Mutations in a nanobody designed against a DjlA domain protein

The target was the co-chaperone DjlA N-terminal domain-containing protein.

Target sequence: MSFLNKLGKMFAADTELTPRVALGLACLSMIAADGIIEEEEIGVLASVHVLDGDTLNQAIRRFRQFGGVAGDCVAPVAEALNIEQQQTCLAILFDIAMADGRLAGDEKRLLEQYIDHFSVETAALETIGEVIALKNRPVFPR

Starting nanobody sequence, numbered sequentially along the chain: DVQLQESGGGLVQAGGSLRLSCAASGSLSDLIVNGWWRQAPGKEREFVARILNSGSTKLADSVKGRFTISIDSAENTLALQMNRLKPEDTAVYYCFAFLLPMYWGQGTQVTVSS

This is the structural model for those sequences.
Amino acid sequence: MSFLNKLGKMFAADTELTPRVALGLACLSMIAADGIIEEEEIGVLASVHVLDGDTLNQAIRRFRQFGGVAGDCVAPVAEALNIEQQQTCLAILFDIAMADGRLAGDEKRLLEQYIDHFSVETAALETIGEVIALKNRPVFPR
Amino acid sequence: DVQLQESGGGLVQAGGSLRLSCAASGSLSDLIVNGWWRQAPGKEREFVARILNSGSTKLADSVKGRFTISIDSAENTLALQMNRLKPEDTAVYYCFAFLLPMYWGQGTQVTVSS
Repeated sequence: MSFLNKLGKMFAADTELTPRVALGLACLSMIAADGIIEEEEIGVLASVHVLDGDTLNQAIRRFRQFGGVAGDCVAPVAEALNIEQQQTCLAILFDIAMADGRLAGDEKRLLEQYIDHFSVETAALETIGEVIALKNRPVFPR
Repeated sequence: DVQLQESGGGLVQAGGSLRLSCAASGSLSDLIVNGWWRQAPGKEREFVARILNSGSTKLADSVKGRFTISIDSAENTLALQMNRLKPEDTAVYYCFAFLLPMYWGQGTQVTVSS
């Protein structure tokens, strides 16, 4: 890496994340938590309306700037989102993580980091759990 | 489906201590958040404390410096050490565990007399 490229990268890292790009970054961190991208997780991401193509492209760029390290995304995302945005973000992250009906160890640890850094109250976790459980009820026979 | 059962409640004089325990039918380390809520008569539920598997804790401002939350992985129990108890701490204490959905115990009464 040339000195000029390193200097430009350093200045680019000082640019604030917008809330939409921060949400995209959080979603990418969850999908890539164990280095394995699962089809069900991509399916949930495709339903997140605020993540248009431009926003996702910016989030991918930022994820690469963090070296593709999921845990390094947590603090910047928490700083970029207000409490209401953190609640919505966390609900989406849990929905991604639960897409195949299981919560993997790396995904669990990443969710713990988001919970630790966010200001989301435990009552909101209860609501998130109830809504996701309701959405995923196996009441539609084949 | 996780079953939770509290124990260790009772009557204690102001300034005293109690240690609550919560036993789980499944491994507490498989859950994301474990903690305690309380509810006094005629009041809404109040968050008390929670602990993550990393050991990271958060306590309500009203109990900081007096209460300590911990997990004993060998015994698979969640504990709440309550020191310097005040009459305002009188409530039913519930343990909870979260992994989608949230699981609750049946509660244990703590009464602090002046």

All structures and effects described here were predicted by a model and, though plausible, were not verified by experiment.

In the first step, F96M was expected to weaken binding greatly. F96, in the binder's CDR3, had rested against target T122, and with methionine there the nanobody could not be placed reliably on the target. A flexible chain may have lacked the support that the rigid ring gave.

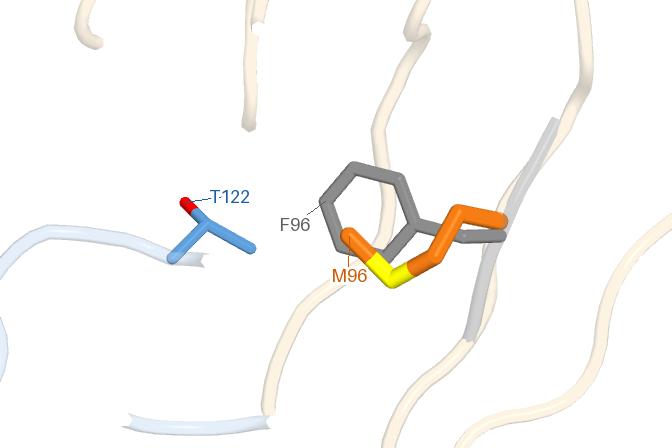
F96M beside target T122, with the old side chain in gray, the new one in orange and the target in blue. Here and below, any dashes link polar atoms that lie close in one sampled model; the text counts only contacts that most of the models share.

With L31N+I32A in CDR1, the predicted association seemed to deteriorate sharply. Binder L31 had only grazed target E112, whereas I32 had packed against target F94 and K108. The variant had no dependable binding position, perhaps because alanine was too small to cover that patch.

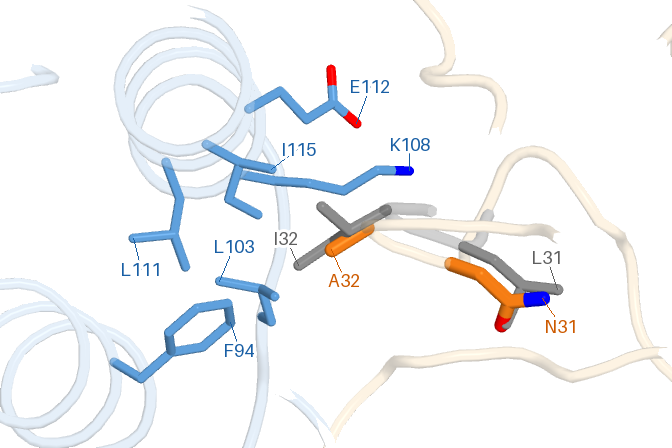
L31N+I32A with target F94, L103, K108, L111, E112 and I115.

The L31F variant probably bound much better, according to the model, and became the parent sequence. Like leucine, phenylalanine only brushed target E112, and binder M102 lost its contact with target T122. These contacts did not explain the gain.

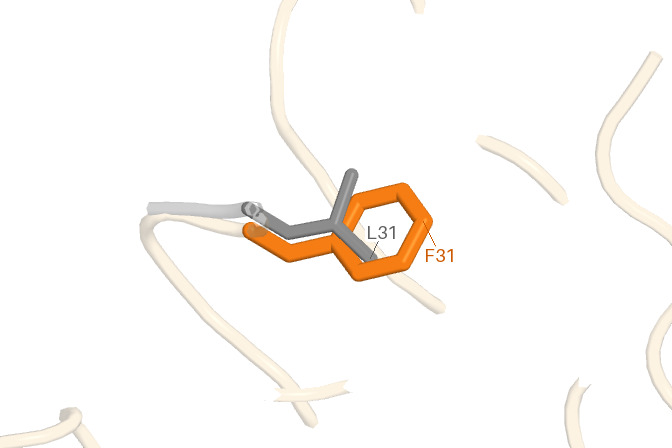
Close-up of L31F on the binder.

F31N seemed not to matter for predicted binding and was not kept. Position 31 stayed at the fringe of target E112, while binder I32 and L99 lost their packing against target E112 and L103, respectively. The ring thus appeared dispensable. This variant also differed from L31N+I32A only at position 32, which pointed to I32A as the cause of that earlier loss.

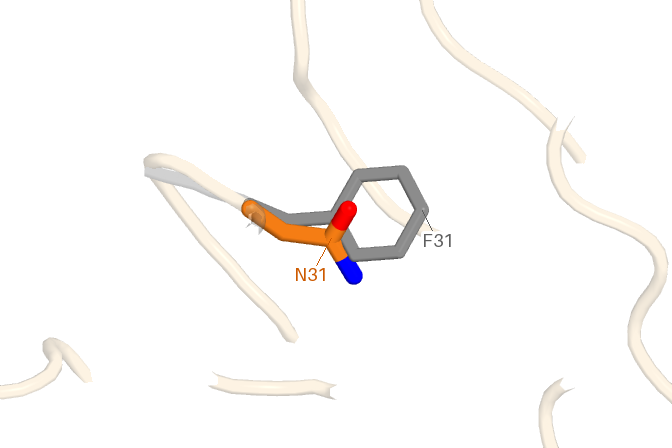
Close-up of F31N on the binder.

Binding was modelled for F96L+M102F, which hurt it badly. In the parent sequence, these CDR3 residues lay against target T122 and E126, respectively, but the variant gave no trustworthy complex. The result echoed the earlier loss of the F96 ring, although the bulkier residue at 102 could also have contributed.

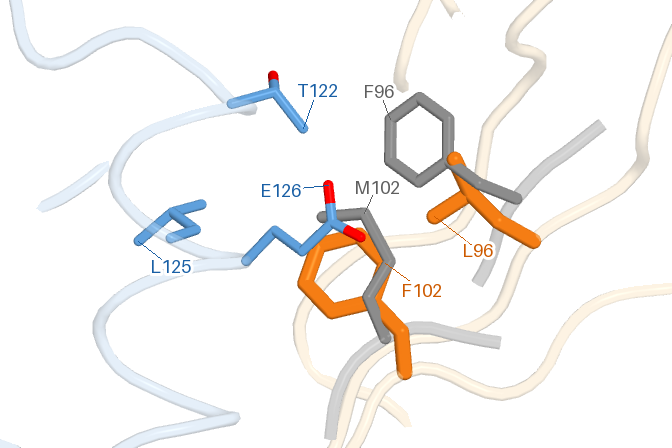
F96L+M102F with target T122, L125 and E126.

The F31Y+S56N mutations severely compromised predicted affinity. Tyrosine skimmed target E112 as phenylalanine had, and in CDR2 asparagine kept serine's hydrogen bond to target D116 while adding packing against it. Nothing in these contacts accounted for the loss, and neither mutation could be singled out.

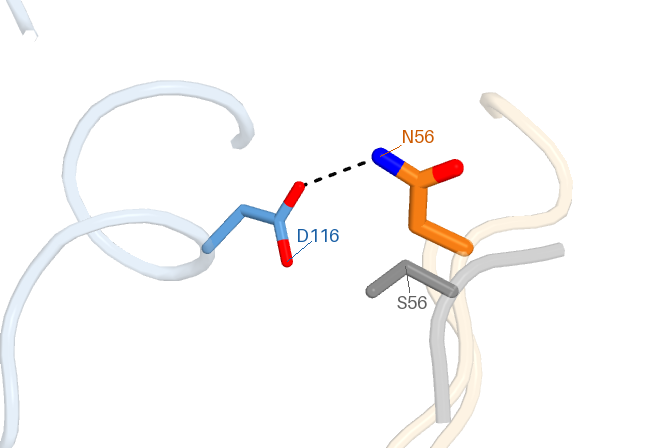
S56N beside target D116.

R50L was expected to weaken binding. This CDR2 arginine had formed a salt bridge with target D116, whereas the shorter, uncharged leucine scarcely reached target T122. Binder K58 gained a hydrogen bond to the backbone of target I115 and packing against D116, apparently too little to replace arginine's polar contact.

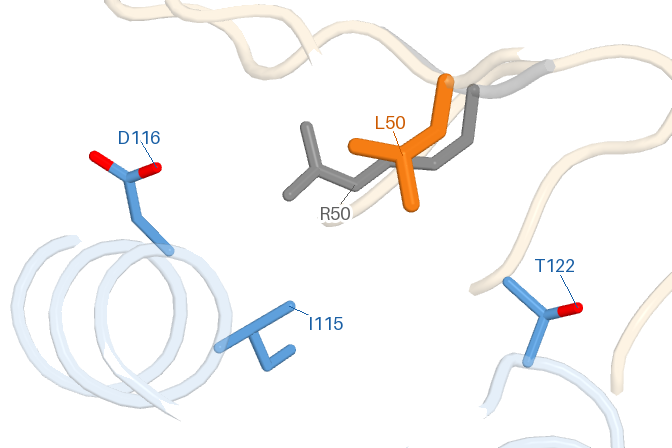
R50L with target I115, D116 and T122.

With S29W in CDR1, the modelled association seemed to hold, and the parent sequence was retained. Serine had made only glancing contact with target K108, and tryptophan formed a backbone hydrogen bond with it. The large ring found no packing partner on the target, which may be why it brought no benefit.

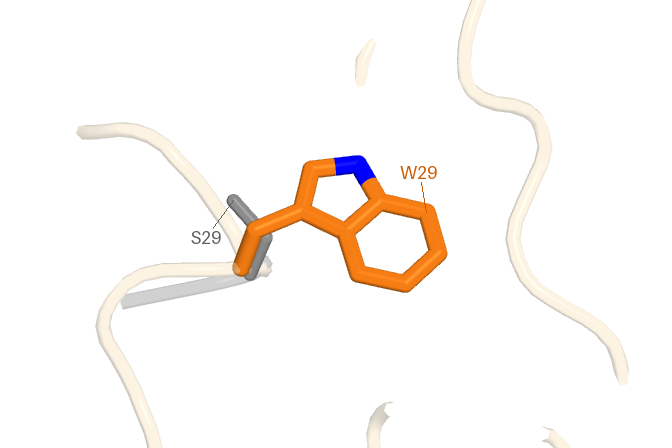
Close-up of S29W on the binder.

The S54N+L99E variant was predicted to bind about equally well and was not carried forward. Position 54, previously just touching target E112, gained a backbone hydrogen bond with it and a hydrogen bond to target D116. Position 99 traded packing against target L103 for packing and a salt bridge with target K108. Elsewhere, binder R50 settled against target T122 and binder N53 lost its packing against E112. Gains and losses may have cancelled.

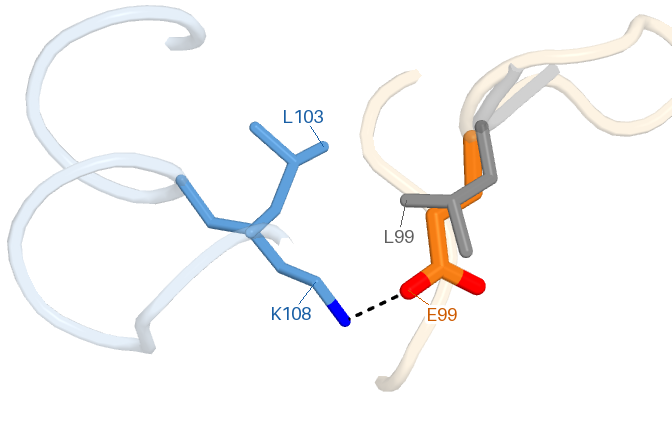
L99E with target L103 and K108.

N34T+P101K seemed to hurt predicted binding considerably. Neither position had a lasting contact with the target before or after, but binder L100 lost its packing against target F94, G129 and I132. Removing the neighbouring proline may have loosened CDR3, although an effect of N34T could not be excluded.

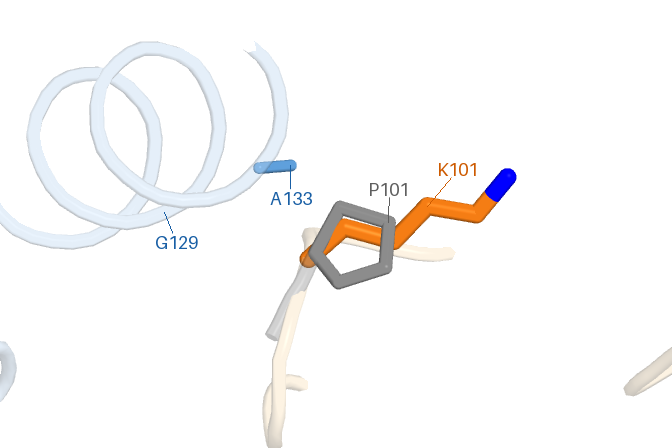
P101K with target G129 and A133.

Binding was computed for L52Y, which hurt it greatly. The CDR2 leucine had leaned on target D116, and tyrosine reached target I115 as well. Binder R50 also gained hydrogen bonds to target T122 and the backbone of V120. The added contacts left the loss unexplained, though the larger ring may have fitted poorly.

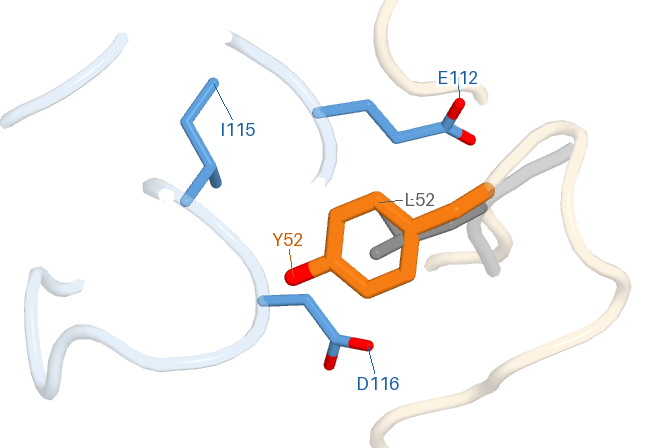
L52Y with target E112, I115 and D116.

The F96T mutation heavily compromised predicted affinity. With a small, polar threonine replacing the ring that had packed against target T122, the model again found no reliable arrangement. Since nonpolar methionine had also fared poorly, the size and shape of phenylalanine probably mattered beyond its hydrophobicity.

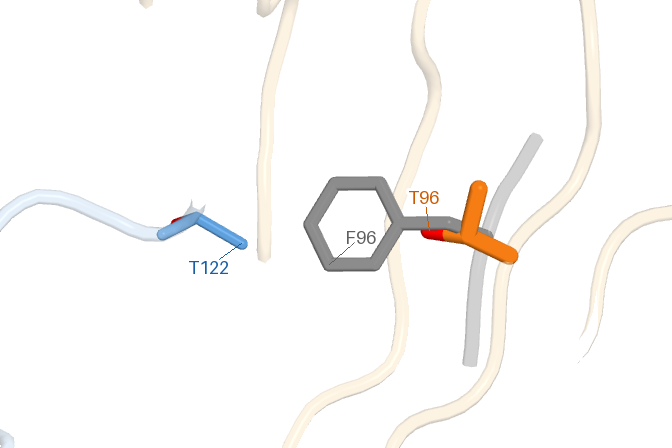
F96T beside target T122.

N53Q was expected to leave binding as it was, and the parent sequence stood. Asparagine had hydrogen bonded to and packed against target E112. The longer glutamine made a backbone hydrogen bond with that residue instead, and binder S54 added another, so CDR2 seemed able to hold E112 in more than one way.

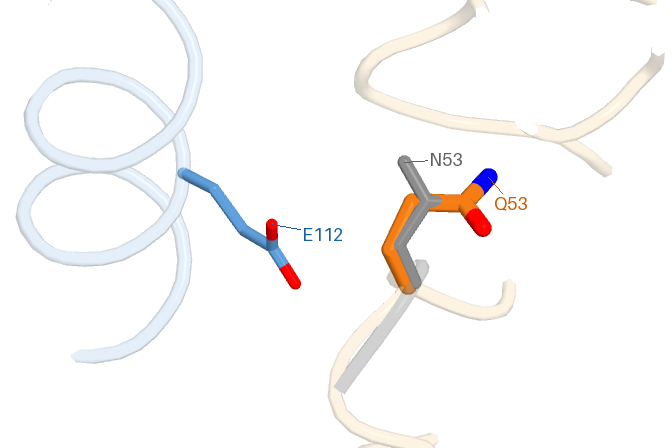
N53Q beside target E112.

With N34S, the computed association seemed unchanged, and the mutation was not kept. Neither side chain engaged the target steadily, though binder M102 gained packing against target L125. This tolerance made P101K the likelier cause of the N34T+P101K loss, without settling it, since threonine is branched and serine is not.

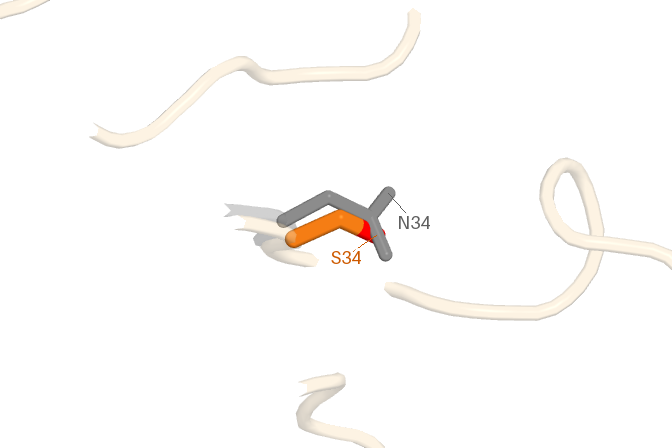
Close-up of N34S on the binder.

The L99D variant probably bound better, by the model's prediction, and became the parent sequence, with L31F retained. Leucine's packing against target L103 gave way to a salt bridge with target K108, a plausible source of the gain. Glutamate had also formed that bridge without a net benefit, so either the shorter aspartate fitted better or the accompanying S54N had masked an improvement.

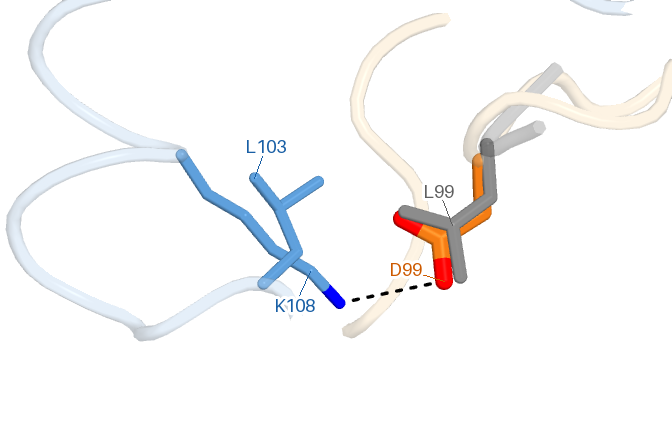
L99D with target L103 and K108.

K58N+L100I seemed to help predicted binding, and both mutations were kept. Position 58 lost its faint contact with target F118. Isoleucine at 100 preserved leucine's packing against target F94, M98 and I132 and also reached G129 and A133, while binder R50 gained hydrogen bonds to target T122 and the backbone of V120. A closer fit to the nonpolar patch could explain the gain, but neither mutation was tried alone.

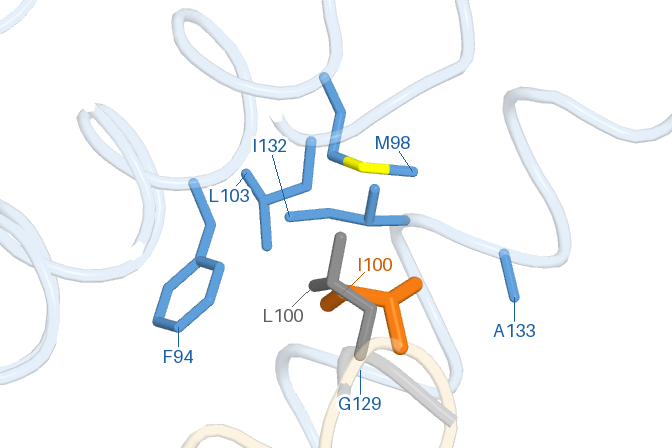
L100I with target F94, M98, L103, G129, I132 and A133.

The best design overall carried L31F+K58N+L99D+L100I. It was predicted to bind far better than the starting nanobody, with a confidently modelled interface.

Final sequence: DVQLQESGGGLVQAGGSLRLSCAASGSLSDFIVNGWWRQAPGKEREFVARILNSGSTNLADSVKGRFTISIDSAENTLALQMNRLKPEDTAVYYCFAFDIPMYWGQGTQVTVSS

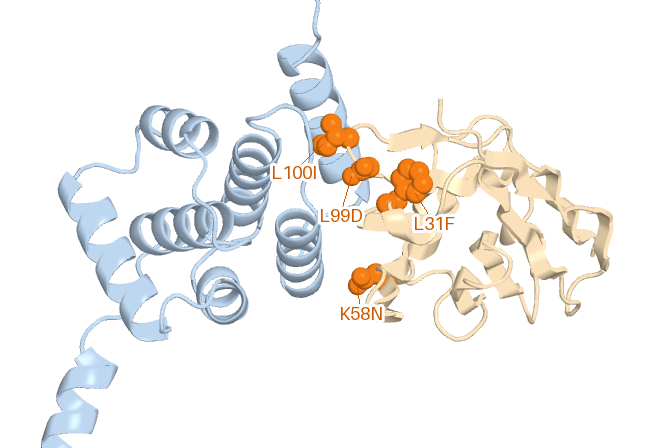
The final complex, with the target in pale blue, the binder in pale orange and the side chains of L31F+K58N+L99D+L100I as orange spheres.

Taken together, the predictions favored a binder that covered the nonpolar surface around target F94 with hydrophobic side chains, here I32, F98 and I100, and met target T122 with the aromatic F96, supported by framework W37 and F47. Around these patches they favored complementary polar groups: aspartate at binder position 99 for target K108, arginine at 50 for target D116 or for V120 and T122, an amide at 53 for target E112, and S56 for a hydrogen bond to D116. At binder position 31, phenylalanine or asparagine was preferred to leucine, for no evident reason.

The predictions disfavored replacing binder F96, shrinking I32 to alanine, exchanging R50 for leucine and enlarging L52 to tyrosine, as well as the pairs F31Y+S56N and N34T+P101K. They favored keeping position 100 seated on its nonpolar patch, while extra contacts alone were no assurance of better predicted binding.